Side-chain swaps in a minibinder against a putative adhesin

The target is a putative adhesin from Enterobacteriaceae.

Target sequence: MKTGTCASENAYRAEVPLYTSMLTQAMDYDRILAGSRSHQTGVNGENNSVRLSIQGGHLGHDNNGGIARGATPESSGSYGFVRLEGDLLRTEVAGMSLTTGVYGAAGHSSVDVKDDDGSRAGTVRDDAGSLGGYLNLTHTSSGLWADIVAQGTRHSMKASSDNNDFRARGWGWLGSLETGLPFSITDNLMLEPTTALYLAGTFPG

Starting binder sequence: MIEIDFEFDFDPDPGYVERLAEAAEAFREGKPEIIYLAMSKSHRITIFDENGNPVLEIRIRIRYRWVLQ

The two are predicted to dock like this:
Amino acid sequence: MKTGTCASENAYRAEVPLYTSMLTQAMDYDRILAGSRSHQTGVNGENNSVRLSIQGGHLGHDNNGGIARGATPESSGSYGFVRLEGDLLRTEVAGMSLTTGVYGAAGHSSVDVKDDDGSRAGTVRDDAGSLGGYLNLTHTSSGLWADIVAQGTRHSMKASSDNNDFRARGWGWLGSLETGLPFSITDNLMLEPTTALYLAGTFPG
Amino acid sequence: MIEIDFEFDFDPDPGYVERLAEAAEAFREGKPEIIYLAMSKSHRITIFDENGNPVLEIRIRIRYRWVLQ
Repeated sequence: MKTGTCASENAYRAEVPLYTSMLTQAMDYDRILAGSRSHQTGVNGENNSVRLSIQGGHLGHDNNGGIARGATPESSGSYGFVRLEGDLLRTEVAGMSLTTGVYGAAGHSSVDVKDDDGSRAGTVRDDAGSLGGYLNLTHTSSGLWADIVAQGTRHSMKASSDNNDFRARGWGWLGSLETGLPFSITDNLMLEPTTALYLAGTFPG
Repeated sequence: MIEIDFEFDFDPDPGYVERLAEAAEAFREGKPEIIYLAMSKSHRITIFDENGNPVLEIRIRIRYRWVLQ
């Protein structure tokens, strides 16, 4: 009994940061993809209704907002995705522009994860494929807009450490609401405050 | 045009970290989904040239997160 406890505790300590980082990495990727900008409205129906975009950036967490130290591991890395989207409906009703559409995306992320003592716990790599839908409402005279997104993502993740390699696969779902209002401060400067709310989840499979 | 995007995360929920640790163990055991809420506030700043073409866009985002389940 006693010999198995020591080995189990060490293995558990090495794996917990990587599992926690996998969940955080997937949630952040899903939010970033859904939150990427697609709300620029074409004011005429002749605009291209199919759009391709490429985006990349930084992923990471510091232990700077946590109440309990060491439960959310420090991590740093990058992501990238390709997104193809197309409008399905564009119409105008009562001074509001309504646009709906769908998108697909494929992407990758890689994050280096640290243990509680600052030593390297490992690297988590994620290959993701996503499908989503959006609805945009814009009040044409004021420019006030709202954007609703629903998205699903398939994550295929691989964690690598000095002692261990393992894979995890799962699904992410996300719904979001974003709104914003552009202000022209000067002829050469626009400021647009925005607020977004995300409800999301992940599950294994 | 040049685009620059900054994002900052704050986790104000005192139980967030503990629920993530519990979720990681449950995920290892094949347990059901984890649900979370996030809110972000951002400002987009766009600078235009004399012809009205955008030349620089800066977005600054602050994100708050809560684990619900």

All structures and binding outcomes here come from computed models of the complex, not from measurements.

The first round makes the swap I35->Y, and predicted affinity holds level with the starting design. On the binder's second strand, isoleucine and tyrosine both rest against the target's W173. The aromatic ring seems to add nothing to what an aliphatic side chain already provides, so the starting design remains the incumbent.

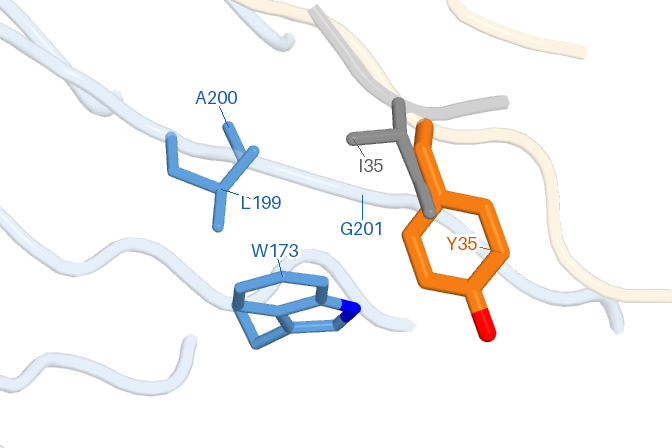
I35->Y is shown with the old side chain in gray, the new one in orange, and target residues W173, L199, A200 and G201 in blue. Only one of the repeated predictions is pictured each time, with dashes for its possible hydrogen bonds; a bond that most other predictions lack is treated as absent in the text.

Next comes Y36->F + A38->E, which outperforms the incumbent in silico. On the second strand, phenylalanine gives up tyrosine's hydrogen bond to the backbone of target M27, but still lies against that residue and pairs its own backbone with target A200. Glutamate keeps alanine's contacts with target Y198 and adds a salt bridge to target R31. That charge pairing is a plausible contributor, though neither swap is tested alone. Both are carried forward.

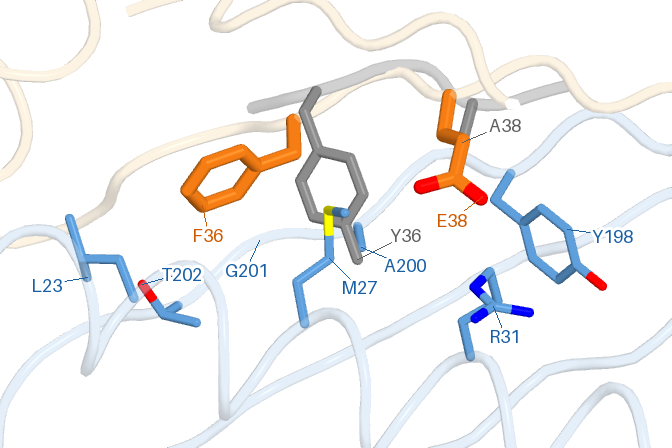
Y36->F + A38->E is shown with target residues including M27, R31, Y198 and A200.

With E57->L, predicted binding is essentially unchanged. The glutamate, on the third strand, has no lasting contact with the target, and leucine only grazes target H39. The position appears too peripheral for a hydrophobic group to help, and the swap is dropped.

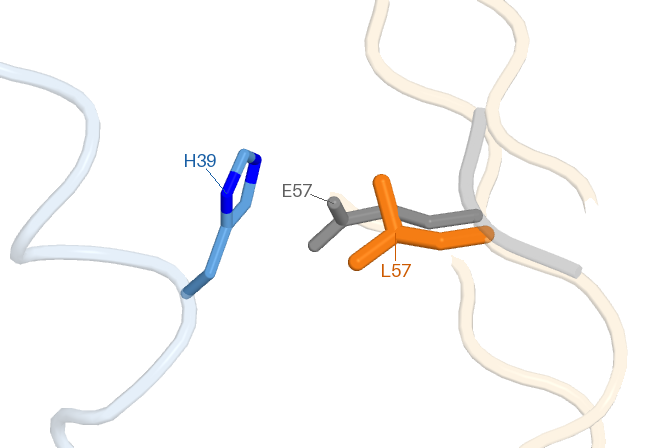
E57->L is shown beside target H39.

The swap K41->R performs on a par with the incumbent in silico. This second-strand lysine brushes target T194 and T195, while arginine brushes only T194. Exchanging one lightly engaged positive side chain for another seems to matter little, so K41 stays.

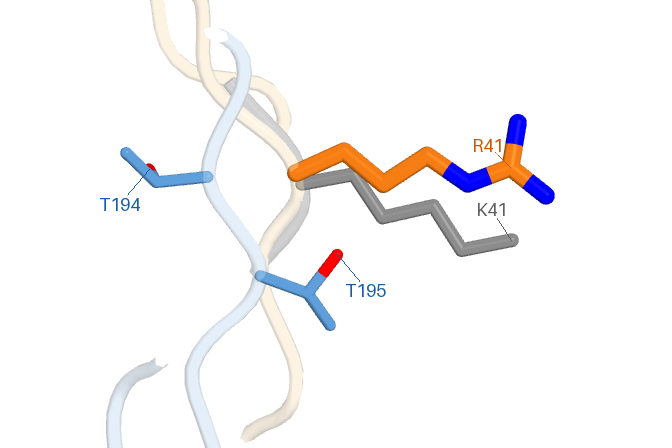
K41->R appears with target T194 and T195.

A23->K brings neither a predicted gain nor a loss. From the binder's first helix, alanine and lysine alike make only glancing contact with target L23. The longer, charged side chain finds no new partner and is not kept.

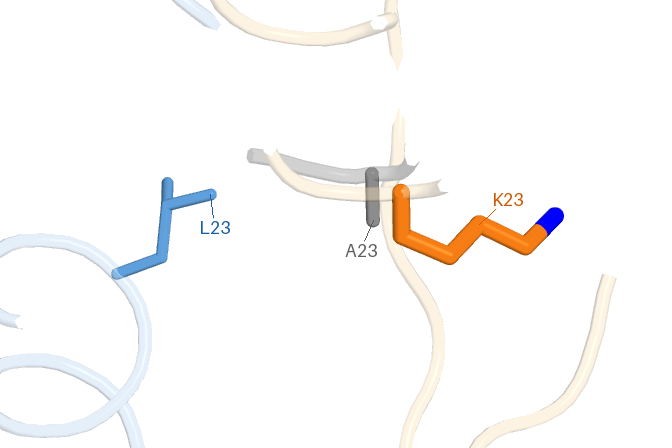
A23->K is drawn next to target L23.

The next round tries R44->G, and predicted affinity stays about the same. Removing this second-strand side chain costs a salt bridge to target E192 and contact with target H39, but the backbone hydrogen bond to E192 survives. The binder's R59 now forms a salt bridge with E192, which may compensate. The incumbent stands.

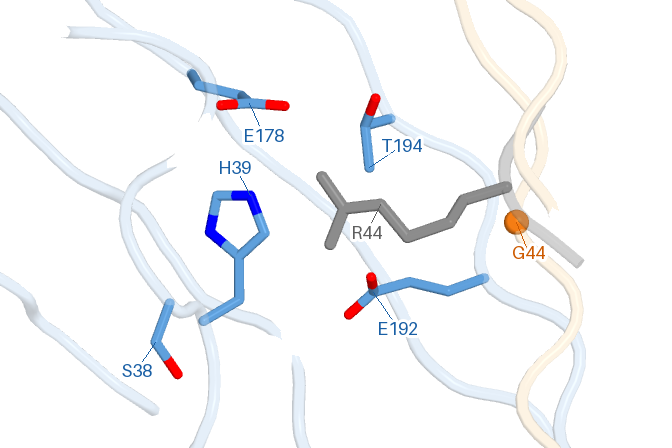
R44->G is shown with target residues including H39 and E192.

E33->V + E38->Y matches the incumbent in silico. In a binder loop, valine loses glutamate's hydrogen bond and packing with target W173, and only skims target T202 and F203. At position 38, tyrosine replaces the salt bridge with packing against target R31 and M27, while still engaging target Y198. Packing may substitute for charge pairing, or the swaps may offset each other. Neither is retained.

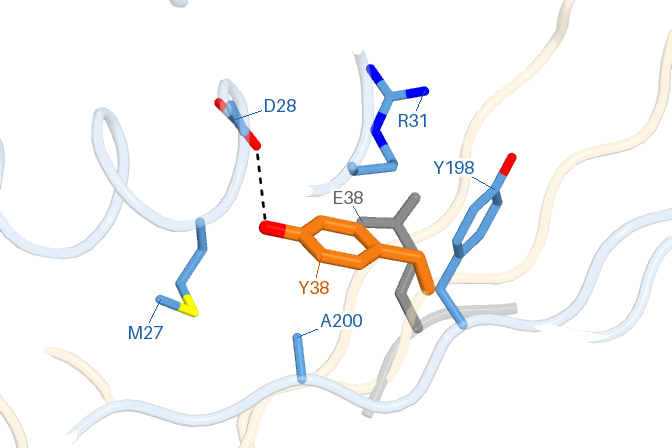
E38->Y is shown among target M27, D28, R31, Y198 and A200.

After D49->P, predicted affinity hardly moves. Proline has no amide hydrogen and restricts backbone shape, and this loop position loses its backbone hydrogen bond to target N188. Elsewhere, binder F48 loses contact with target M190, while binder R28 gains a hydrogen bond to target Y19. These changes may balance out, and D49 remains.

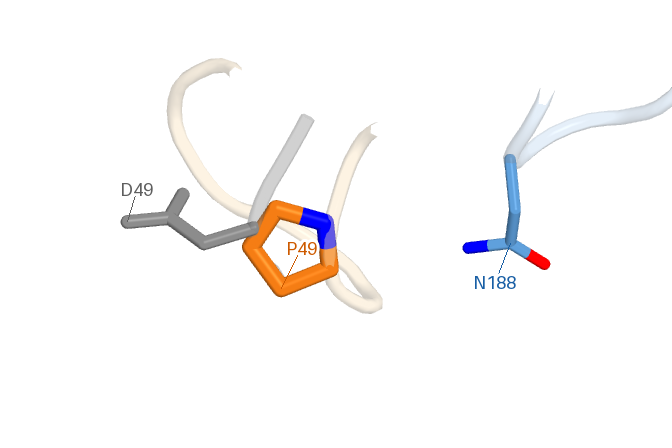
D49->P appears beside target N188.

A24->M is predicted to leave binding much as it is. Alanine in the first helix already sits against target Y19 and T20, and methionine also reaches target L23. There is evidently room for a longer side chain, but no clear reward, so the incumbent is unchanged.

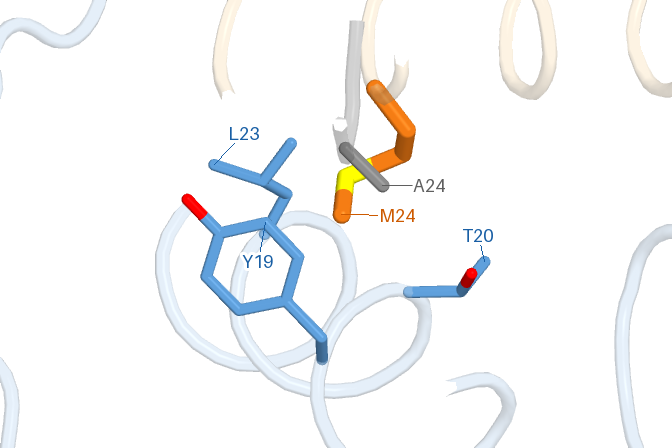
A24->M is drawn with target Y19, T20 and L23.

R44->N comes out even with the incumbent in silico. Like glycine, asparagine keeps the backbone bond to target E192 while losing the salt bridge and the contact with target H39. Together, the two variants suggest that the arginine side chain is dispensable, however useful it looks in the model. With no advantage to switching, R44 stays.

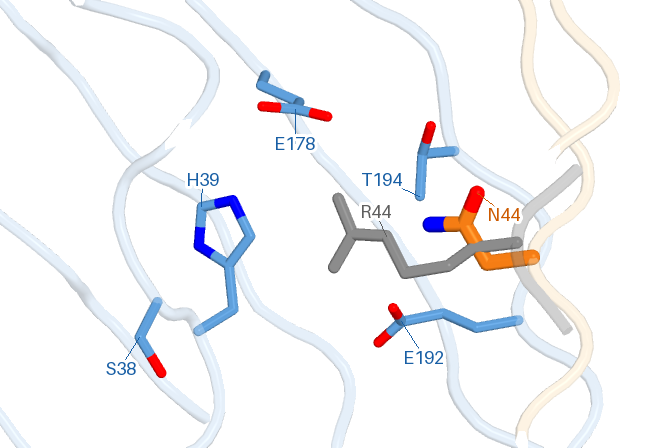
R44->N is shown with target residues including H39, E192 and T194.

For A24->V, predicted affinity is flat. The branched valine touches target Y19 but no longer target T20. Since alanine, methionine and valine fare alike, this helix position seems tolerant of different nonpolar shapes. Alanine is retained.

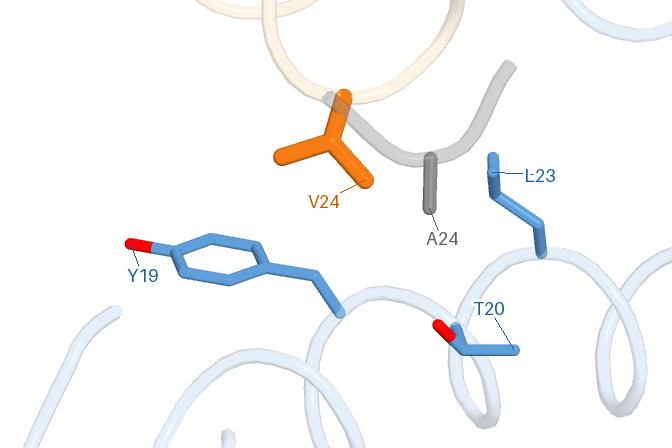
A24->V appears with target Y19, T20 and L23.

P32->G is predicted to boost binding. The loop proline makes no consistent target contact, and glycine only lightly meets target F203 and P204. Other binder residues shift more: L20, F27 and I34 gain packing with target L23, A168 and T202, respectively, while E33, L37 and M39 lose it with target W173, L199 and L197. A more flexible loop may let the helix and the start of the second strand settle more favorably. This variant becomes the incumbent.

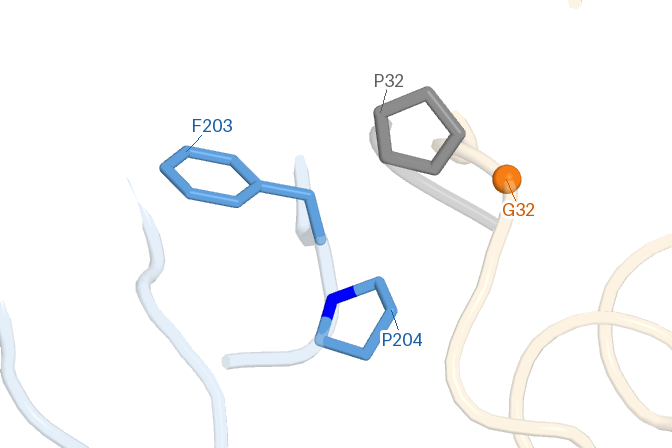
P32->G is shown near target F203 and P204.

With S40->E, predicted affinity rises sharply. The direct contacts do not explain why, since both residues simply make a second-strand backbone hydrogen bond to target A196. Elsewhere, binder R61 no longer sits close to the like-charged target R31, but the hydrogen bond from binder S42 to target T194 and the salt bridge from binder R63 to target D28 disappear too. One possibility is that the added negative charge eases repulsion around R31 without forming a salt bridge. E40 joins the incumbent.

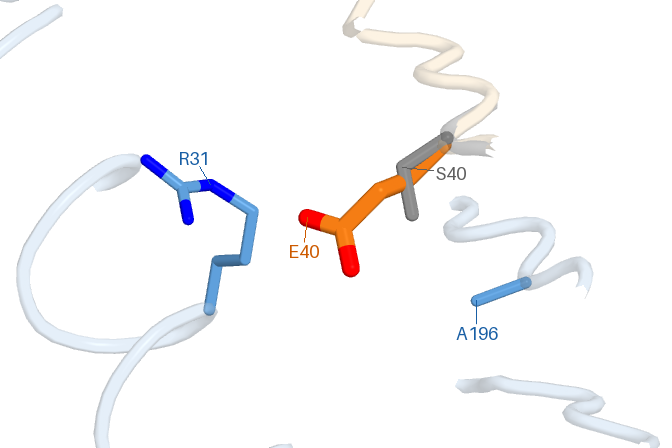
S40->E is drawn with target R31 and A196.

The following round makes E40->Q, which underperforms in silico. Glutamine keeps the backbone bond to target A196 and leans against target Y198, while binder E38 loses its packing there. Binder R61 again approaches target R31, and regained polar contacts, including a salt bridge from binder E7 to R31, do not rescue the result. Glutamine is close to glutamate in size but neutral, like serine, so charge is the likeliest reason glutamate beats both. E40 is kept.

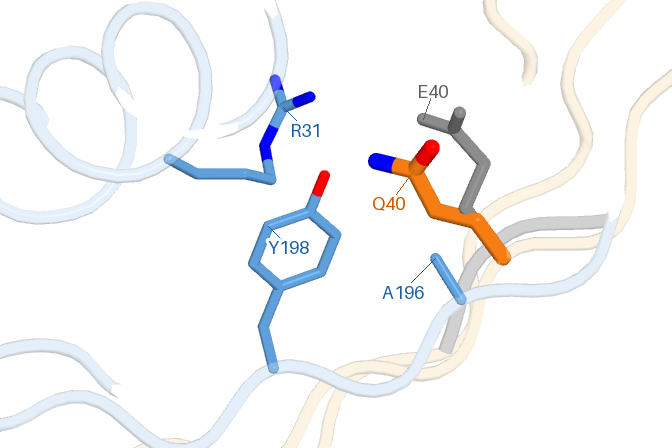
E40->Q is shown with target R31, A196 and Y198.

E7->H + D9->F gives a predicted loss. On the first strand, neither residue at position 7 steadily contacts the target, and position 9 merely trades a faint touch on target I67 for one on target A68. Binder E38 also loses its packing with target Y198. These small changes explain little. Removing negative charge may hurt, but neither swap can be blamed alone, and both are discarded.

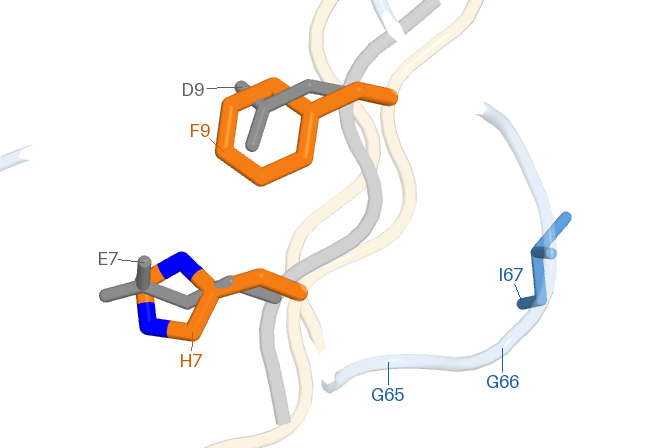
E7->H + D9->F appears with target G65, G66 and I67.

The best design overall carries P32->G + Y36->F + A38->E + S40->E. It far outperforms the starting design in silico, and its interface is modelled with confidence.

Final binder sequence: MIEIDFEFDFDPDPGYVERLAEAAEAFREGKGEIIFLEMEKSHRITIFDENGNPVLEIRIRIRYRWVLQ

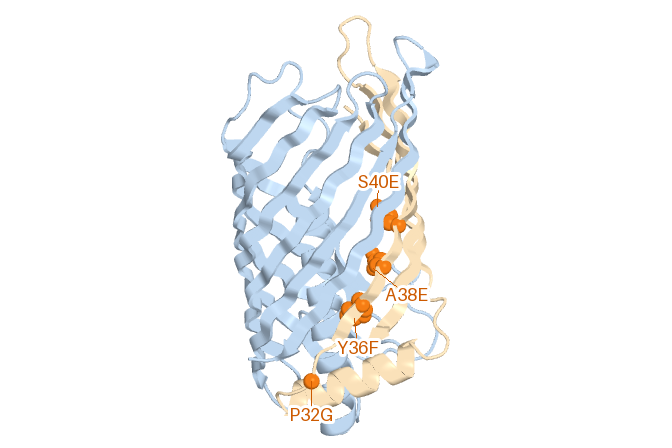
The whole final complex is shown with the target in pale blue, the binder in pale orange, and side chains that differ from the start as orange spheres.

For this target, the predictions favor a binder whose strand pairs along the target's N188 to T202 stretch. Binder positions 34, 36, 38, 40, 42, 44, 46 and 48 supply the backbone hydrogen bonds. Nonpolar side chains flank that pairing: the binder's L20, A24 and F27 cover the target helix around Y19, T20 and L23, while its I34, I35, F36, L37 and I45 meet target L23, W173, M27, L197 and L191, respectively.

The clearest predicted preference is for glutamate at binder position 40. Glycine is favored over proline at 32, and phenylalanine at 36 with glutamate at 38 is favored as a pair, although tyrosine at 38 is tolerated alongside valine at 33. Acidic side chains on this strand plausibly suit target R31, which has binder arginines close by.

The models argue against neutral serine or glutamine at binder position 40, and against replacing E7 and D9 together with histidine and phenylalanine. The swaps tried at 23, 24, 35, 41, 44, 49 and 57 make little predicted difference, so extra bulk or an additional contact is not enough reason to expect tighter binding.